A nanobody against a DUF6922 protein

The target is a DUF6922 domain-containing protein from Chloroflexota, and the sequence used here may be a single domain of it.

Target sequence: MNDENRLPKSAYRYFWEIDPAQLDVSAHPRYVIERLLEYGDFPELRWLFRRFPREQIVDTLKRSRQLSRRRAAFWALYFDVPSHSVRCLQKPFHQQRDAIWPY

The binder is a nanobody whose three variable loops are called CDR1, CDR2 and CDR3.

Starting nanobody: QVQLVESGGGLVQPGGSLRLSCAASGISIRSFIKGWYRQAPGKQRELVARSHVFESPNYADSVKGRFTISRDNDKSTVYLQMNSLKPEDTAVYYCNILFAGGGDSWFGTSWGQGTQVTVSS

Folding the sequences together gives this model.
Amino acid sequence: MNDENRLPKSAYRYFWEIDPAQLDVSAHPRYVIERLLEYGDFPELRWLFRRFPREQIVDTLKRSRQLSRRRAAFWALYFDVPSHSVRCLQKPFHQQRDAIWPY
Amino acid sequence: QVQLVESGGGLVQPGGSLRLSCAASGISIRSFIKGWYRQAPGKQRELVARSHVFESPNYADSVKGRFTISRDNDKSTVYLQMNSLKPEDTAVYYCNILFAGGGDSWFGTSWGQGTQVTVSS
Repeated sequence: MNDENRLPKSAYRYFWEIDPAQLDVSAHPRYVIERLLEYGDFPELRWLFRRFPREQIVDTLKRSRQLSRRRAAFWALYFDVPSHSVRCLQKPFHQQRDAIWPY
Repeated sequence: QVQLVESGGGLVQPGGSLRLSCAASGISIRSFIKGWYRQAPGKQRELVARSHVFESPNYADSVKGRFTISRDNDKSTVYLQMNSLKPEDTAVYYCNILFAGGGDSWFGTSWGQGTQVTVSS
């Protein structure tokens, strides 16, 4: 069995839509990365950084529309990525959005 | 919140060495990154060195081979060993930490107040 193709059991609680024991990680990389960036703790995040190359994690961070602003801001600092390149941190030109740091 | 206290700065001649310390106080936390930044007068704050929990440490090109970041897990302290110091290393050095609680699921960052390093003959 290739354990890199399956979620660690500690991550199962974060994947409530599916049977996490049957998830094929290689078939759904963005889903897995996105969910663990939002909800993961140290054990799941350590697995995430071992399983995926840095570039793939960073690309997912930048393009995701599902991350909370707090988690997206944290990961932007972690990866040293400008916030304007992270979709969840951008202020839409013609849409009302809360400031990341409200007064 | 985590409070950070930098120490170890001072006046040193070119070619000398200093070791900066950054002690974290408060509750026990797990850090993702401990880092050192510096800001010279009239310049923007720049990264010097970062210790990553999941990745290898990285350094600014201007300090590679001369500076080494390290940590003492028993004392919750991160160090910056600065060797072969040059006048262009003169700056206020700041410690930065990105952290999460091991069971509280929130994430945050903290900065120290800075310690002055001056390299001149």

The site is mostly helical. It includes the target's hydrophobic and aromatic Phe42, Leu45, Phe49, Ala73, Phe74, Trp75, Leu77, Tyr78 and Phe79, along with Arg46, Arg54, Arg70 and Arg71. The target's Asp41 and Asp80 lie in loops. Residues are numbered sequentially along each chain, without an antibody numbering scheme.

All structures and outcomes here are computed predictions of the interface, not measurements. Each variant carries mutations in the nanobody and is compared with the template, the best design up to that point.

Variant 1. Phenylalanine 32 to leucine alters a CDR1 residue that rests against the target's Phe42, Leu45, Phe74 and Tyr78. With leucine, the binder is predicted to bind less tightly. The model gives no reliable placement on the target, so there are no new contacts to explain the loss. The starting design remains the template.

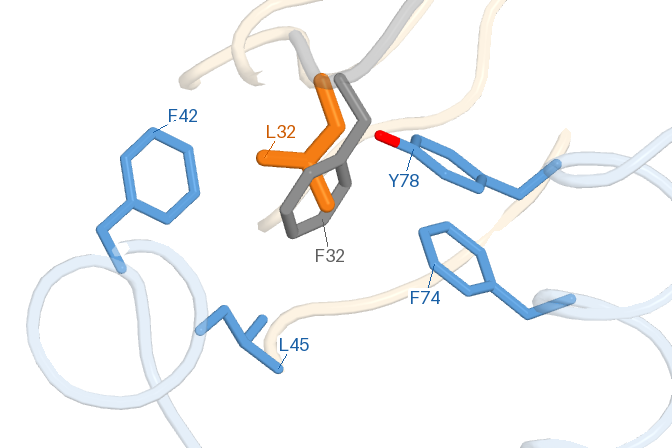
Phenylalanine 32 to leucine beside target Phe42, Leu45, Phe74 and Tyr78, with the old side chain gray, the new one orange and target residues blue. Throughout, dashed lines are the polar contacts of just the one model drawn; the text goes by what most predictions agree on, which may be fewer bonds.

Variant 2. Isoleucine 33 to lysine replaces a CDR1 side chain that touches the target's Tyr78. Predicted binding improves. Lys33 forms a hydrogen bond to the backbone of target Leu77 and a salt bridge with target Asp80. The binder's Arg50 also pairs with Asp80, its His52 bonds to the Tyr78 backbone, and its Val53 meets Phe42. A long side chain ending in an amine probably suits this spot because it can satisfy both backbone oxygen and a carboxylate. This variant becomes the template.

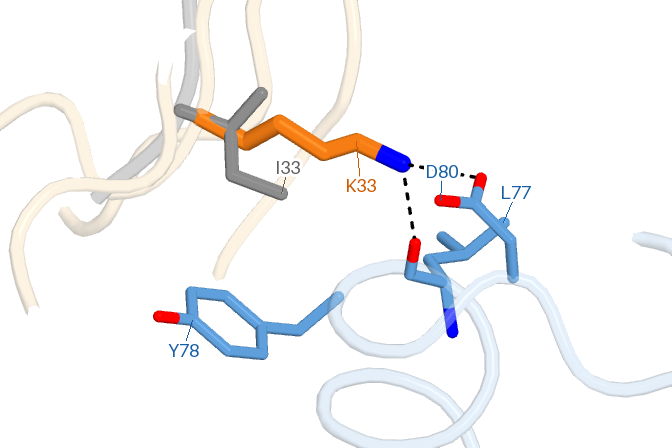
Isoleucine 33 to lysine, with target Leu77, Tyr78 and Asp80.

Variant 3. Phenylalanine 32 to proline comes with lysine 33 to valine, changing both the ring against the target's hydrophobic patch and the link to its Leu77 and Asp80. The computed call is worse. Pro32 keeps target Phe42 and Phe74 but loses Leu45 and Tyr78, while Val33 only touches Tyr78. The binder's Arg50 trades Asp80 for the Leu77 backbone, and the contacts that His52 and Val53 had gained disappear. Either mutation could be responsible, and neither is kept.

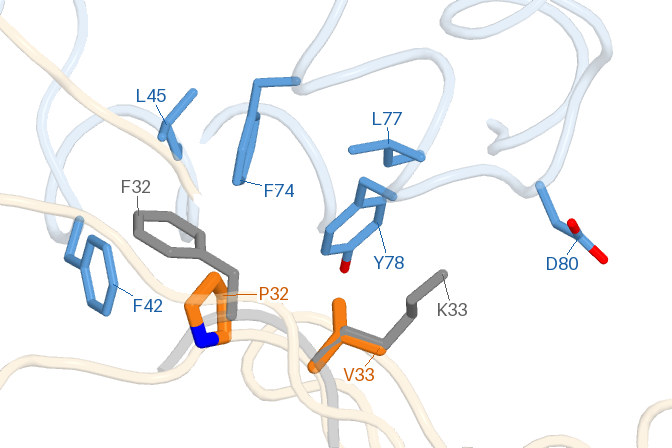
Phenylalanine 32 to proline and lysine 33 to valine, with target Phe42, Leu45, Phe74, Leu77, Tyr78 and Asp80.

Variant 4. Arginine 30 to tyrosine is paired with lysine 33 to isoleucine in CDR1. In the template, these residues form salt bridges with the target's Asp41 and Asp80, respectively. Once both mutations are in the sequence, affinity is expected to be much lower. No dependable binding arrangement emerges. Removing positive charges that face target aspartates is a plausible cause, though the share of each is unknown. The template stands.

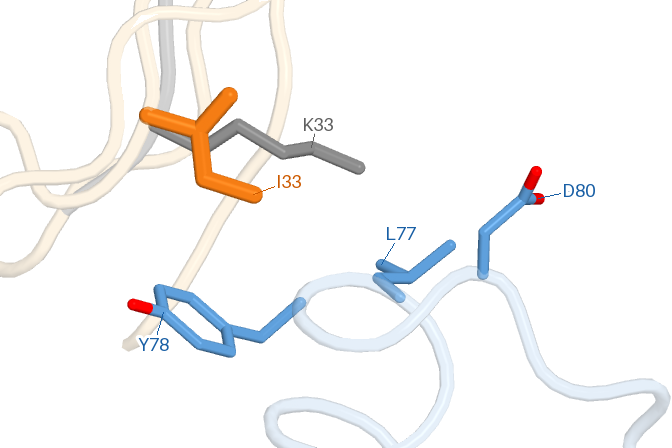
Lysine 33 to isoleucine, with target Leu77, Tyr78 and Asp80.

Variant 5. Histidine 52 to phenylalanine changes a CDR2 residue that lies against the target's Tyr78 and hydrogen-bonds to its backbone. The computed result is tighter binding. Phe52 keeps the contact with Tyr78, and the binder's Lys33 now supplies a backbone hydrogen bond there. In CDR3, Asp104 gains a salt bridge with target Arg71, and Ser105 gains a backbone hydrogen bond to target Arg70. A nonpolar ring may be the better neighbor for Tyr78 when lysine can do the polar work. This is the new template.

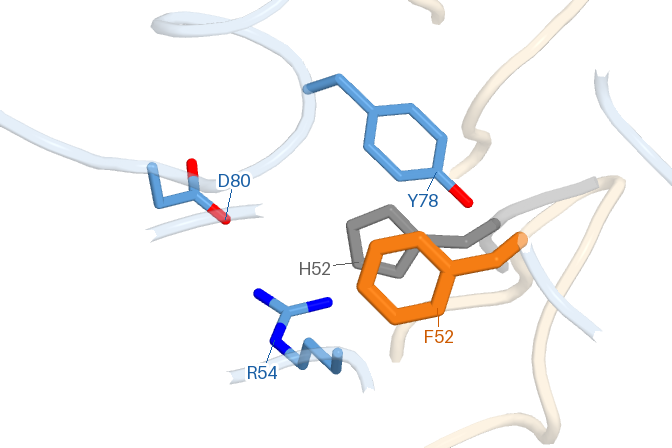
Histidine 52 to phenylalanine, with target Arg54, Tyr78 and Asp80.

Variant 6. Arginine 50 to tyrosine replaces a CDR2 residue that forms a salt bridge with the target's Asp80. With tyrosine, the modelled binder appears to hold the target less tightly. Tyr50 still touches Asp80 and hydrogen-bonds to it, but a neutral hydroxyl is probably a poorer partner than a positive charge. The binder also loses its contacts from Ser105 to Arg70 and from Phe107 to Leu77. Arg50 stays.

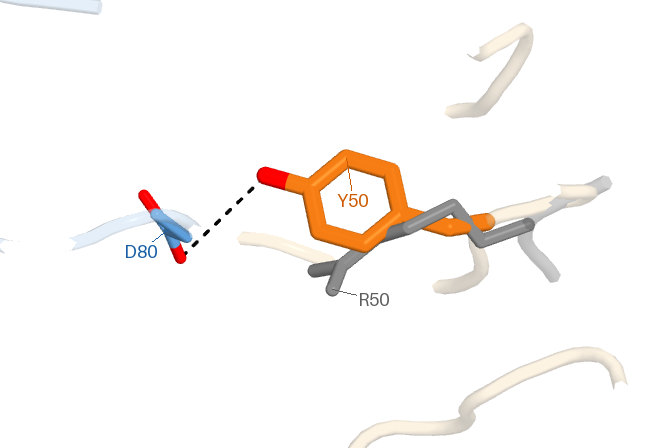
Arginine 50 to tyrosine, with target Asp80.

Variant 7. Serine 105 to asparagine changes a CDR3 residue whose backbone hydrogen-bonds to the target's Arg70. Predicted binding holds about steady. Asn105 makes the same bond, as one might expect of an interaction that does not use the side chain. The binder's Val53 and Phe54 pick up contacts with target Arg46 and Tyr78, without a clear benefit. The template is unchanged.

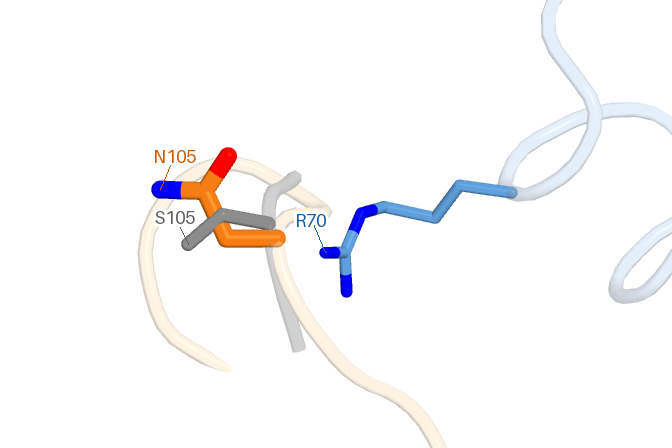
Serine 105 to asparagine, with target Arg70.

Variant 8. Lysine 33 to arginine comes with phenylalanine 54 to serine. The lysine links the target's Leu77, Tyr78 and Asp80, and the CDR2 phenylalanine covers its Phe42, Leu45, Arg46 and Phe49. The computed call is far worse, and the model cannot place the binder with confidence. Serine probably leaves a hydrophobic surface uncovered, and arginine may not fit where lysine does, but this variant cannot separate the two effects. Both are dropped.

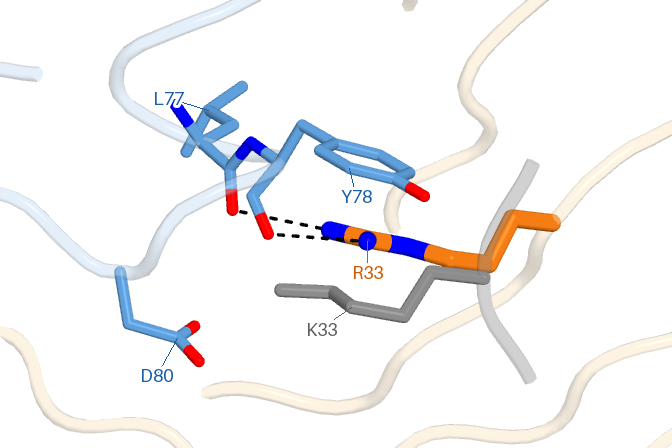
Lysine 33 to arginine, with target Leu77, Tyr78 and Asp80.

Variant 9. Phenylalanine 32 to methionine is combined with lysine 33 to valine. The ring currently touches the target's Phe42, Phe74 and Tyr78, and the lysine bonds to its Leu77, Tyr78 and Asp80. With this pair in place, affinity is predicted to be much lower. Met32 keeps the old contacts and adds target Leu45 and Trp75, but Val33 merely touches Tyr78. The binder's Arg50 leaves Asp80 for the backbone of Leu77 and Tyr78. Losing the salt bridges to Asp80 seems the likelier cause, and the template stands.

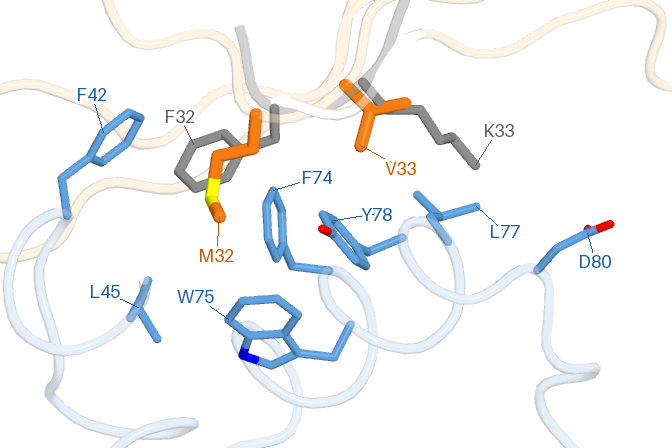
Phenylalanine 32 to methionine and lysine 33 to valine, with target Phe42, Leu45, Phe74, Trp75, Leu77, Tyr78 and Asp80.

Variant 10. Phenylalanine 107 to glutamate replaces a CDR3 ring that lies across the target's Arg70, Ala73, Phe74 and Leu77. The computation gives essentially unaltered binding. Glu107 finds no lasting partner, and the polar contacts gained in variant 5 disappear, while the binder's Phe32 reaches target Trp75. These changes do not explain why the loss is tolerated, a reminder that a well-connected residue need not be essential. The template keeps Phe107.

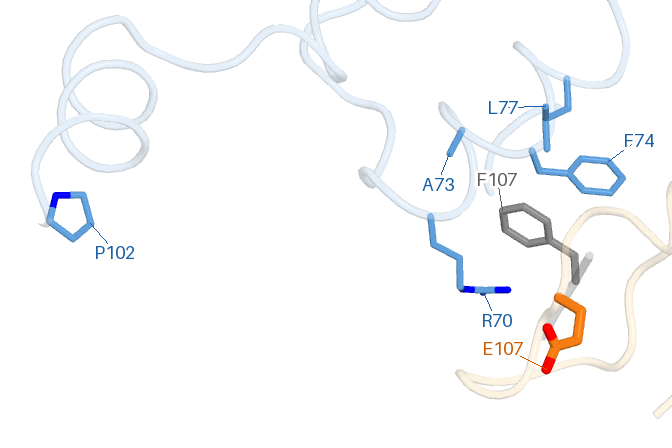
Phenylalanine 107 to glutamate, with target Arg70, Ala73, Phe74, Leu77 and Pro102.

Variant 11. Phenylalanine 54 to leucine changes, by itself, the CDR2 ring over the target's Phe42, Leu45, Arg46 and Phe49. With leucine, the binder is predicted to bind less tightly. Leu54 gains target Trp75 and Tyr78 but loses Phe42, and the binder's Ser105 loses its bond to Arg70. A broad, flat ring probably fills this surface better than a smaller branched chain. Phe54 stays.

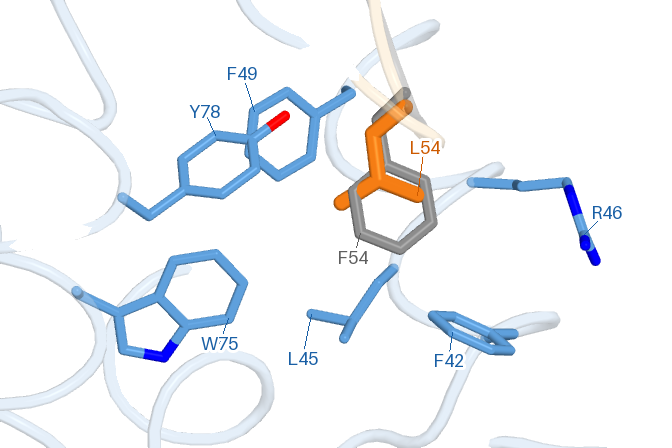
Phenylalanine 54 to leucine, with target Phe42, Leu45, Arg46, Phe49, Trp75 and Tyr78.

Variant 12. Phenylalanine 32 to methionine now appears alone, replacing the ring against the target's Phe42, Phe74 and Tyr78. Modelled binding stays about the same. Met32 keeps Phe42 and Phe74, and the binder's Phe54 picks up Tyr78. Position 32 therefore seems not to need an aromatic ring, and the large loss in variant 9 points to the replacement of Lys33. The template does not change.

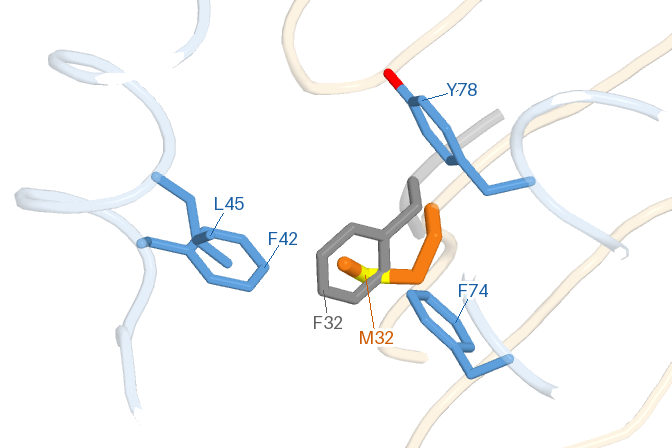
Phenylalanine 32 to methionine, with target Phe42, Leu45, Phe74 and Tyr78.

Variant 13. Serine 56 to glycine in CDR2 accompanies serine 105 to aspartate in CDR3. Ser56 has no lasting contact with the target, and Ser105 bonds through its backbone to target Arg70. The computed call is better. Asp105 lies against Arg70 and takes over the salt bridge to target Arg71 from the binder's Asp104, while Phe54 gains target Tyr78. Gly56 makes no steady contact. An acid should suit these arginines, but glycine may also help CDR2 settle, so neither mutation earns sole credit. Both enter the template.

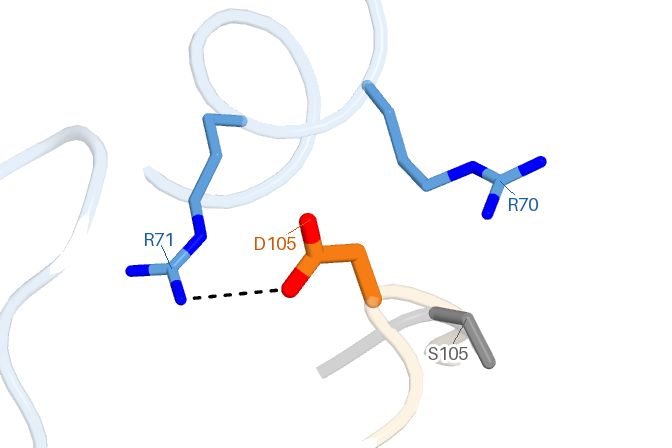
Serine 105 to aspartate, with target Arg70 and Arg71.

Variant 14. Phenylalanine 32 to methionine is tried on the new template, where the ring still touches the target's Phe42, Phe74 and Tyr78. Affinity is expected to be about unchanged. Met32 again keeps Phe42 and Phe74 and gives up Tyr78, suggesting that a flexible nonpolar chain is an adequate substitute. It is not carried forward.

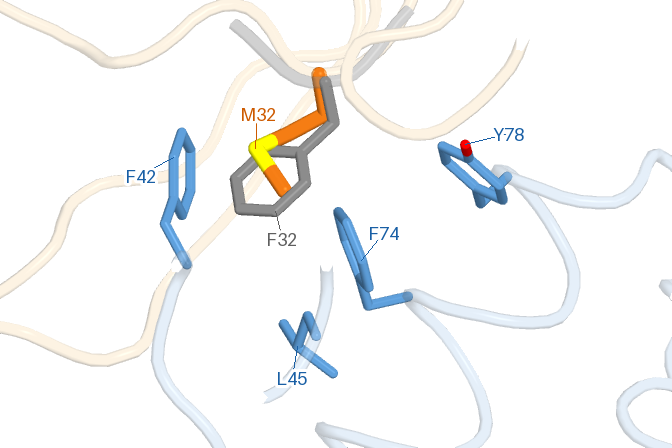
Phenylalanine 32 to methionine, with target Phe42, Leu45, Phe74 and Tyr78.

Variant 15. Phenylalanine 32 to isoleucine comes with aspartate 104 to leucine. The ring meets the target's Phe42, Phe74 and Tyr78, while Asp104 in CDR3 now has no steady partner. The computed result is tighter binding. Ile32 preserves the ring's contacts, and Leu104 settles against target Phe42, Arg71 and Phe74. The gain comes even though the binder's Arg30 loses its salt bridge with Asp41 and its Arg50 sits near the like-charged target Arg54. Added hydrophobic contact from Leu104 is a plausible reason, but neither mutation is tested alone. Both join the template.

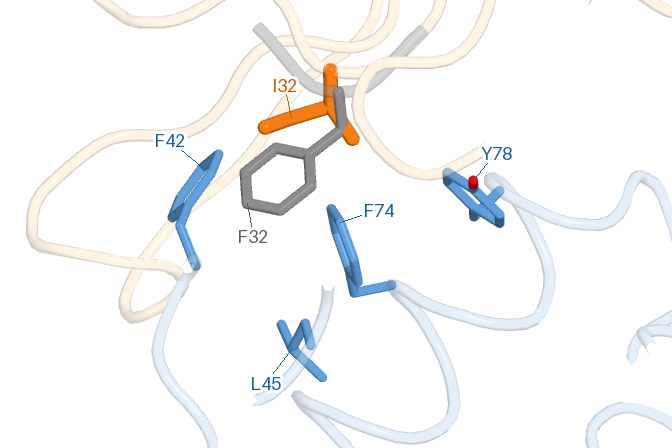
Phenylalanine 32 to isoleucine, with target Phe42, Leu45, Phe74 and Tyr78.

Variant 16. Phenylalanine 54 to arginine is paired with glutamate 55 to valine in CDR2. The ring covers the target's Phe42, Leu45, Phe49, Trp75 and Tyr78. The glutamate touches target Phe49, hydrogen-bonds to Tyr78 and forms a salt bridge with target Arg54. With these mutations, the binder is predicted to bind far less tightly. It sits differently on the target, and neither new residue keeps a steady contact. Putting a charge on a hydrophobic surface while removing a salt bridge probably dislodges the loop. Neither mutation is kept.

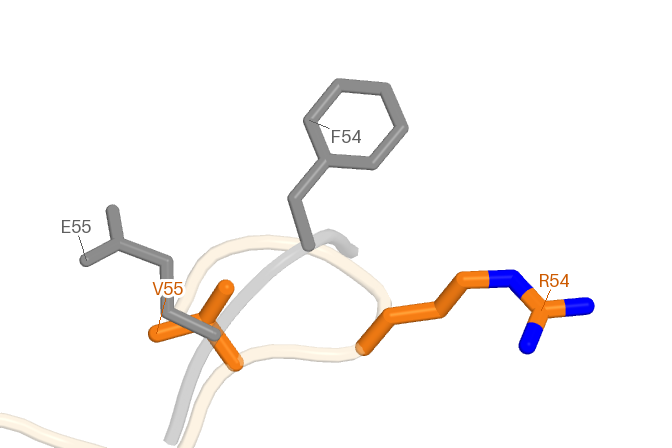
Phenylalanine 54 to arginine and glutamate 55 to valine, with the template superimposed on the variant.

The best design overall is variant 15, which has a confidently modelled interface and is predicted to bind far better than the starting nanobody. It carries Ile32, Lys33, Phe52, Gly56, Leu104 and Asp105.

Final nanobody: QVQLVESGGGLVQPGGSLRLSCAASGISIRSIKKGWYRQAPGKQRELVARSFVFEGPNYADSVKGRFTISRDNDKSTVYLQMNSLKPEDTAVYYCNILFAGGGLDWFGTSWGQGTQVTVSS

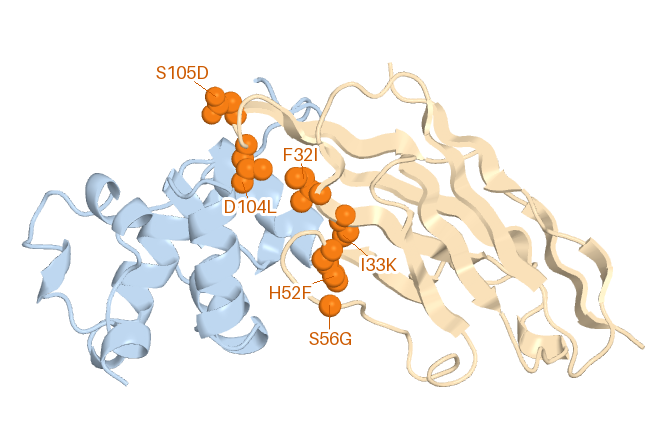
The final complex, with the target pale blue, the binder pale orange and the side chains that differ from the start shown as orange spheres.

The predictions favor a binder that covers the target's hydrophobic surface around Phe42, Phe49, Phe74 and Tyr78. They prefer phenylalanine at binder positions 52 and 54, with Leu98 and Leu104 adding nonpolar contact in the final model. Position 32 accepts phenylalanine, methionine or, alongside Leu104, isoleucine. Leucine fares worse there for unclear reasons, so hydrophobicity alone is not enough.

Around that surface, the predictions favor matched charges. Lys33 and Arg50 pair with the target's Asp80, which also takes a hydrogen bond from the binder's framework Tyr37, and Glu55 pairs with target Arg54. The case for Asp105 is less certain, since it arrives with Gly56 and has no steady contact in the final model. Position 107 appears tolerant. The changes to avoid are replacing Lys33, removing the charge of Arg50, shrinking Phe54, and giving up Phe54 and Glu55 together.